# Reshaping a minibinder's interface with TraN

The starting design was a 90-residue minibinder against the conjugative transposon protein TraN from Flavobacteriaceae, or possibly one domain of it.

Target sequence: MRLENIVFDKEELYFVIQIRNNSTLDYDLDFLNLSVETRQKGKRKSLQRLYKEPIFKHHLSSKIVVNETVRLIYVMPKFSLSNDRRVILELNEKDGERNIEMKVSHKYINNPN

Starting binder: GLSNASERRIRDVADMIIEDHAEEQLGIDVDEIYNMVAEYYIEDGELYADVTLDLGDIYYEIKLRLDIDDYYDSDDYDDYRYEISIRRLN

Structures and outcomes alike were computed rather than measured, so every gain, loss or preservation of binding was a prediction.

The binder's first strand ran alongside a target strand, with Met36, Ala38 and Tyr40 making backbone hydrogen bonds to target Lys103, Glu101 and Asn99, respectively. Its first helix presented Asp12, Asp15, Glu19, Asp20 and Glu23 to a largely basic target surface that included Arg39, Lys41, Lys45, Arg49, Arg86 and Lys103. On the same helix, Arg11 paired with target Glu90.

## 1. V37D

The modelled interface deteriorated with V37D, and the starting design remained the running best. Val37, on the binder's first strand, had packed against target Met102, whereas the mutant could not be placed reliably on the target. Aspartate probably suited this site poorly because it put a charge beside a nonpolar side chain and favors strands less than valine does.

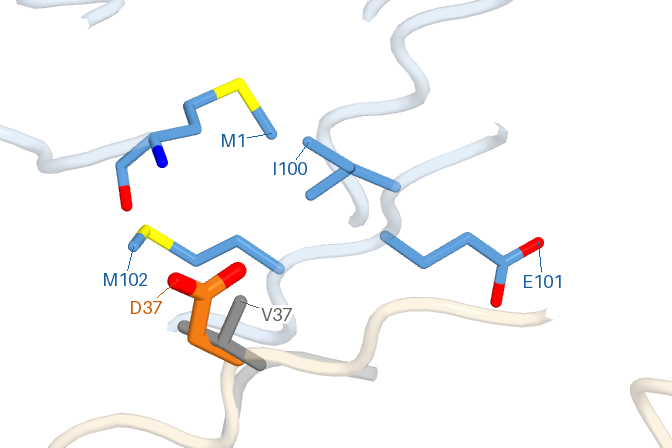
V37D near target Met1, Ile100, Glu101 and Met102, with the old side chain gray, the new one orange and target residues blue. Here and below, any dashes link polar atoms that lie close in one sampled model; some don't hold up in repeat predictions, and the text doesn't count them.

## 2. E39Q

E39Q left the modelled interface about the same and was not kept. Glutamate and glutamine both rested against target Ile100 from this strand position, suggesting that the contact did not need a negative charge. Elsewhere, binder Asp15 and Val30 gained packing against target Lys103 and Arg39, without evident benefit.

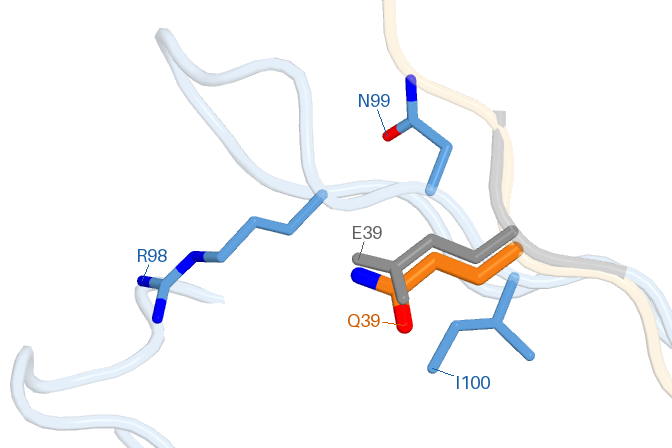
E39Q beside target Arg98, Asn99 and Ile100.

## 3. E7A and E19I

When E7A and E19I were combined in the first helix, the modelled interface deteriorated. Binder Glu7 had only grazed target Asn99, but Glu19 had formed salt bridges with target Arg39, Arg86 and Lys103. The mutant had no dependable pose. Losing the acid in that basic cluster was the likelier cause, although the pair did not separate the two effects.

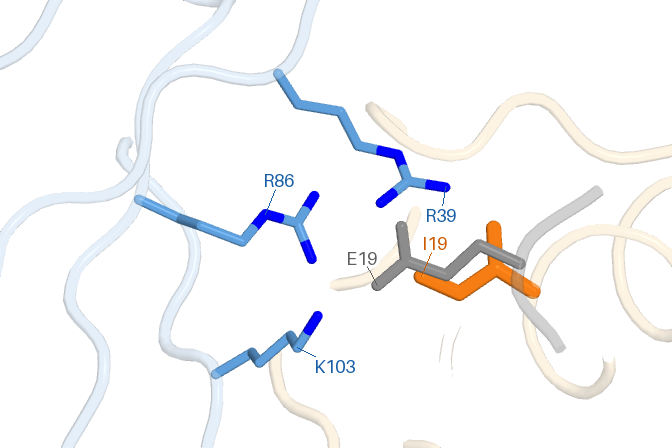
E19I among target Arg39, Arg86 and Lys103.

## 4. E19P

E19P made the modelled interface deteriorate sharply. Proline could not replace the glutamate's salt bridges to target Arg39, Arg86 and Lys103, and no convincing complex emerged. It also lacks the backbone amide hydrogen that a helix uses for hydrogen bonding, so distortion of the binder's helix may have compounded the loss of charge.

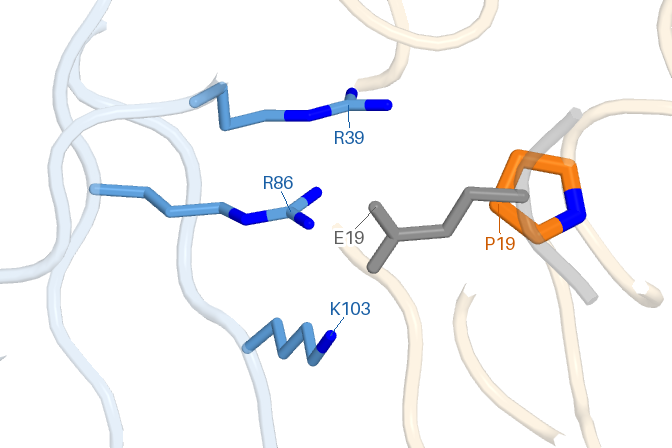
E19P with target Arg39, Arg86 and Lys103.

## 5. N35G

With N35G, the modelled interface held steady, and the running best stayed as it was. Asn35, on the binder's first strand, had brushed target Met102, Lys103 and Tyr108. Glycine kept only a faint contact with Lys103. The asparagine side chain apparently contributed little, since it could be removed without clear cost.

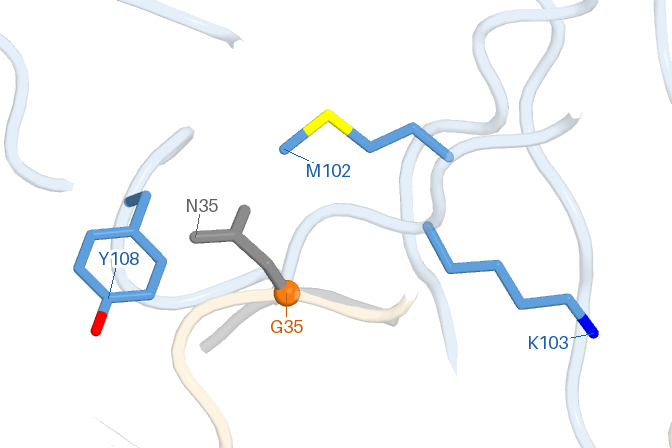
N35G near target Met102, Lys103 and Tyr108.

## 6. E32W and M36E

A large deterioration of the modelled interface followed E32W and M36E. Binder Glu32, in a loop, had scarcely reached target Lys107, while Met36 had both packed against target Lys103 and paired with its backbone. The mutant's placement was uncertain. Glutamate may have disturbed the strand pairing by replacing nonpolar packing with charge, but the bulky tryptophan could also have been responsible.

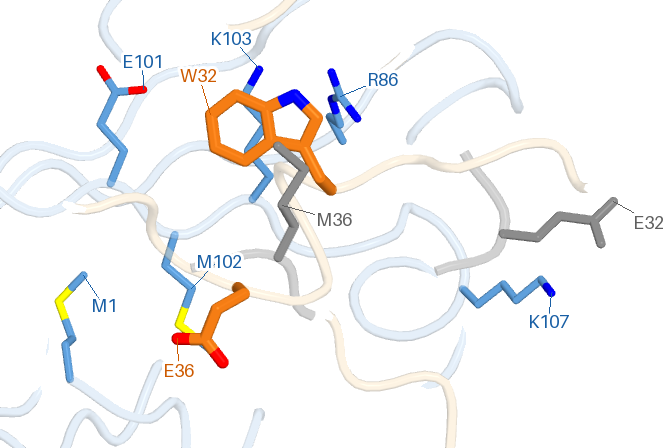
M36E and E32W, laid onto the earlier design's pose, with target Met1, Arg86, Glu101, Met102, Lys103 and Lys107.

## 7. E19G

The modelled interface deteriorated under E19G. Glycine offered nothing to target Arg39, Arg86 and Lys103, and the binder's position could not be predicted with confidence. Glycine also tends to loosen helices. All three replacements of binder Glu19 had removed the carboxylate, which pointed to charge pairing as a shared explanation.

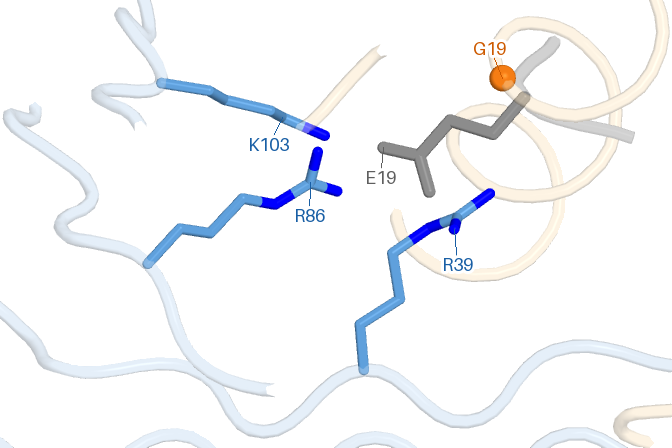
E19G facing target Arg39, Arg86 and Lys103.

## 8. D20I and I33L

Together, D20I and I33L made little difference to the modelled interface, and neither was carried forward. Binder Asp20 had formed salt bridges with target Arg39 and Lys45, whereas isoleucine found no lasting partner. In the binder's loop, Leu33 skimmed target Ser105 as Ile33 had. Some of the helix's salt bridges thus seemed dispensable, perhaps because neighboring acids still engaged target Arg39.

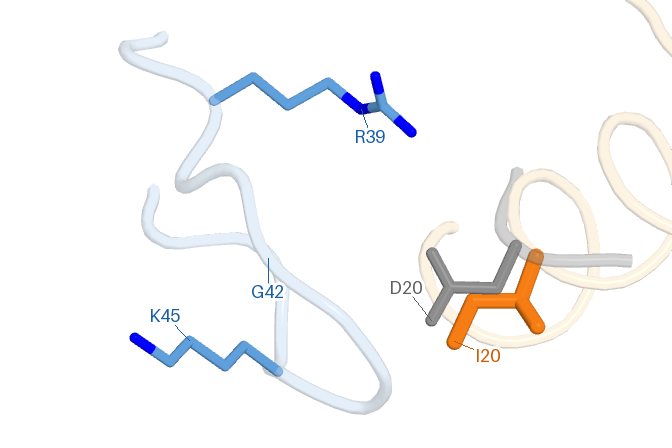
D20I near target Arg39, Gly42 and Lys45.

## 9. R11H and E23S

Pairing R11H with E23S caused the modelled interface to deteriorate. On the binder's helix, Arg11 had formed a salt bridge with target Glu90 and packed against Asn99, but histidine merely grazed target Glu101. Ser23 lost the glutamate's bridges to target Arg39 and Lys41. Both replacements were shorter and largely uncharged, so either could have accounted for the decline.

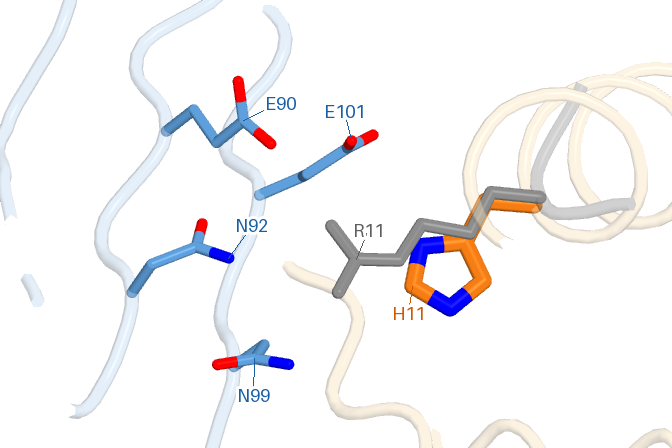
R11H with target Glu90, Asn92, Asn99 and Glu101.

## 10. N35L

The modelled interface improved with N35L, and this mutant became the running best. Where asparagine had made only glancing contacts, leucine packed against target Met102, Val104 and Tyr108. Binder Glu7 also gained a hydrogen bond to target Asn99. Covering the hydrophobic patch was the probable benefit, which would fit the neutral result for glycine: neither it nor asparagine offered much nonpolar surface.

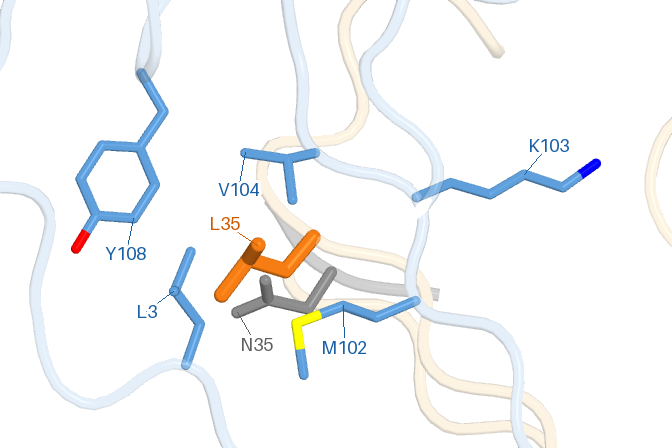
N35L beside target Leu3, Met102, Lys103, Val104 and Tyr108.

## 11. Y40F

Y40F improved the modelled interface and joined N35L in the running best. Like tyrosine, phenylalanine paired with the backbone of target Asn99 and packed against Glu101. Farther along the binder's strand, Ile42 gained packing against target Glu97. Removing the hydroxyl may have let the strand settle differently, but the unchanged contacts at position 40 did not explain the gain.

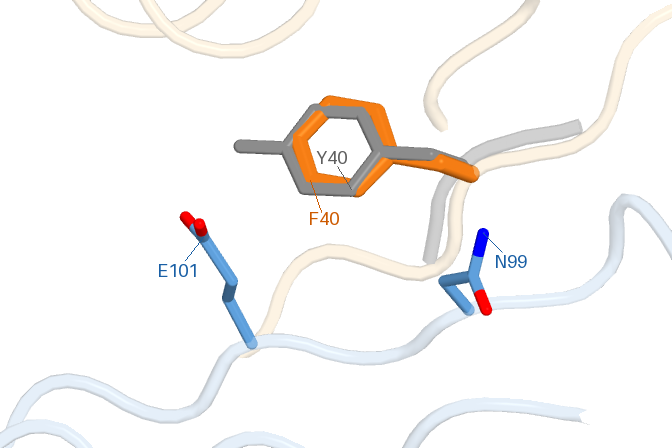
Y40F next to target Asn99 and Glu101.

## 12. D76E

After D76E, the modelled interface was essentially unchanged, so aspartate was retained. This binder loop residue had lacked a consistent partner, and the longer glutamate reached far enough to pack against target Lys43. A contact between two loops may have been too exposed or mobile to matter.

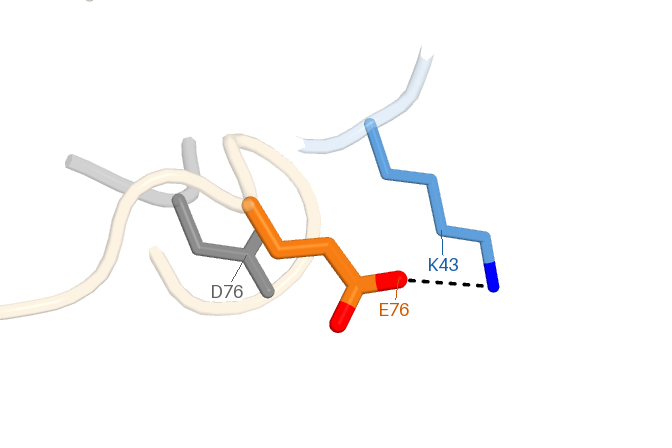
D76E near target Lys43.

## 13. E7S and A38I

The combination of E7S and A38I improved the modelled interface, and both entered the running best. Binder Glu7 by then had no persistent target contact, whereas serine hydrogen-bonded to target Glu97. Ile38 preserved alanine's backbone pairing with target Glu101. Binder Asp20 also gained contacts with target Lys43 and the backbone of Arg44.

Serine plausibly suited an acidic neighbor better than glutamate did, and the beta-branched isoleucine may have steadied the strand. Neither substitution was tested alone, so the credit could not be assigned.

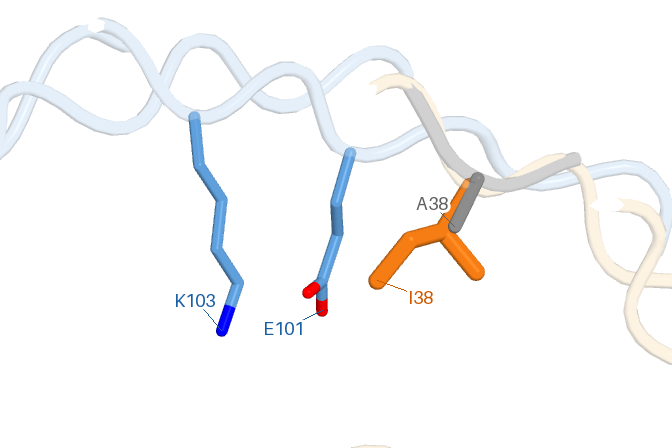
A38I with target Glu101 and Lys103.

## 14. M16E

M16E produced no appreciable change in the modelled interface and was set aside. On the binder's helix, methionine's packing against target Arg44 gave way to a hydrogen bond from glutamate to that residue's backbone. Binder Asp76 gained packing against Arg44, while Asp20 lost its contacts with target Lys43 and Arg44. Gains and losses along this basic loop may have cancelled.

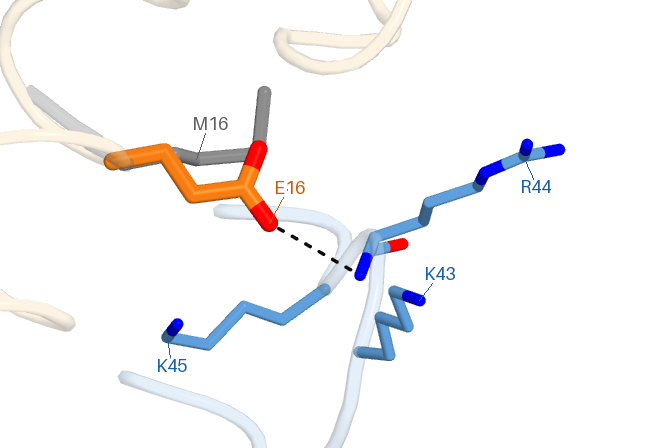
M16E beside target Lys43, Arg44 and Lys45.

## 15. L35M and F40M

With L35M and F40M, the modelled interface deteriorated, and the running best stood. Binder Leu35 had been packing against target Met102 and Val104, and methionine reached Leu3 and Tyr108 as well. Met40 kept the backbone bond to target Asn99 but lost the ring's packing against Asn99 and Glu101. Links from binder Ser7 to target Glu97 and from binder Asp31 to target Arg86 also disappeared. These losses, or methionine's greater flexibility, may have outweighed the wider contact at position 35.

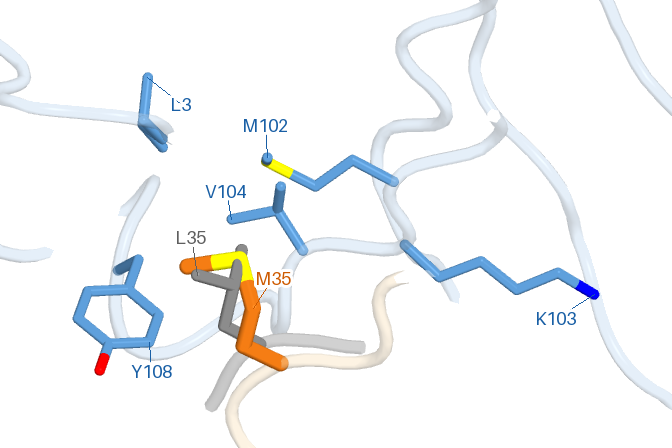
L35M among target Leu3, Met102, Lys103, Val104 and Tyr108.

## 16. E39W and F40H

E39W and F40H together led the modelled interface to deteriorate, and neither was kept. Binder Trp39 lay against target Ile100, as glutamate had. His40 retained backbone pairing with target Asn99 and packing against Glu101, but no longer packed against Asn99. Binder Ser7 and Asp20 lost target contacts, while Met16 and Glu19 gained some. The smaller, more polar ring at position 40 may have fitted less well, though tryptophan's bulk could not be ruled out.

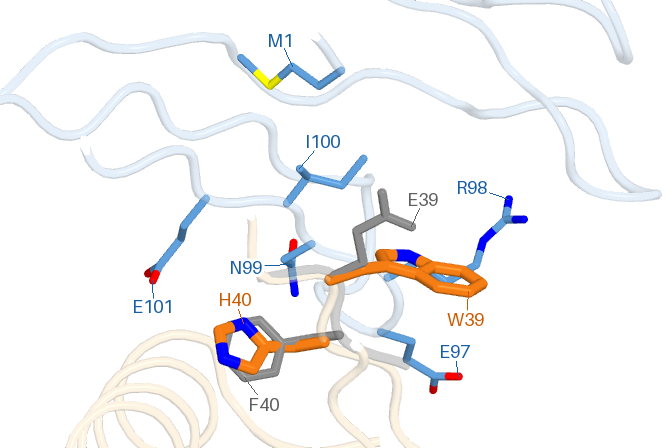
F40H and E39W with target Met1, Glu97, Arg98, Asn99, Ile100 and Glu101.

## The resulting design

The overall best was mutant 13, carrying E7S, N35L, A38I and Y40F. Its modelled interface was greatly improved over the start and was predicted with confidence.

Final binder: GLSNASSRRIRDVADMIIEDHAEEQLGIDVDEIYLMVIEFYIEDGELYADVTLDLGDIYYEIKLRLDIDDYYDSDDYDDYRYEISIRRLN

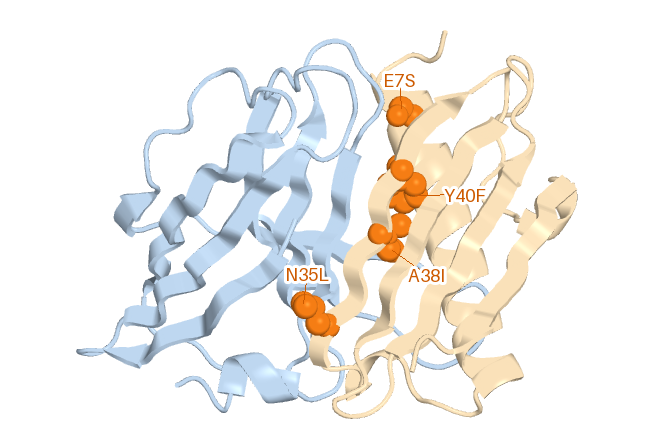
The whole final complex, with the target pale blue, the binder pale orange and side chains that differ from the start as orange spheres.

## What TraN wants from a binder

The predictions favored a binder strand paired with the target backbone from Asn99 to Ser105, through binder positions 34, 36, 38 and 40. Along it, they favored leucine at 35 against target Met102 and Val104, valine over aspartate at 37, and phenylalanine at 40. Methionine stayed at 36, packed against target Lys103. Isoleucine at 38 and serine at helix position 7 were supported only as a pair.

On the helix, the predictions favored complementary charges, most clearly binder Glu19 facing target Arg39, Arg86 and Lys103. Binder Arg11 and Glu23 appeared worth keeping, though they were only replaced together, and Asp15 maintained its salt bridges but went untested. Binder positions 16, 20, 33, 39 and 76 each tolerated a substitution without benefit.

The changes to avoid, by these predictions, were removing the acid at 19, especially for proline, and putting an acid at 37. Mutants with an acid at 36, or with methionine or histidine at 40, were also disfavored, although each carried a second substitution.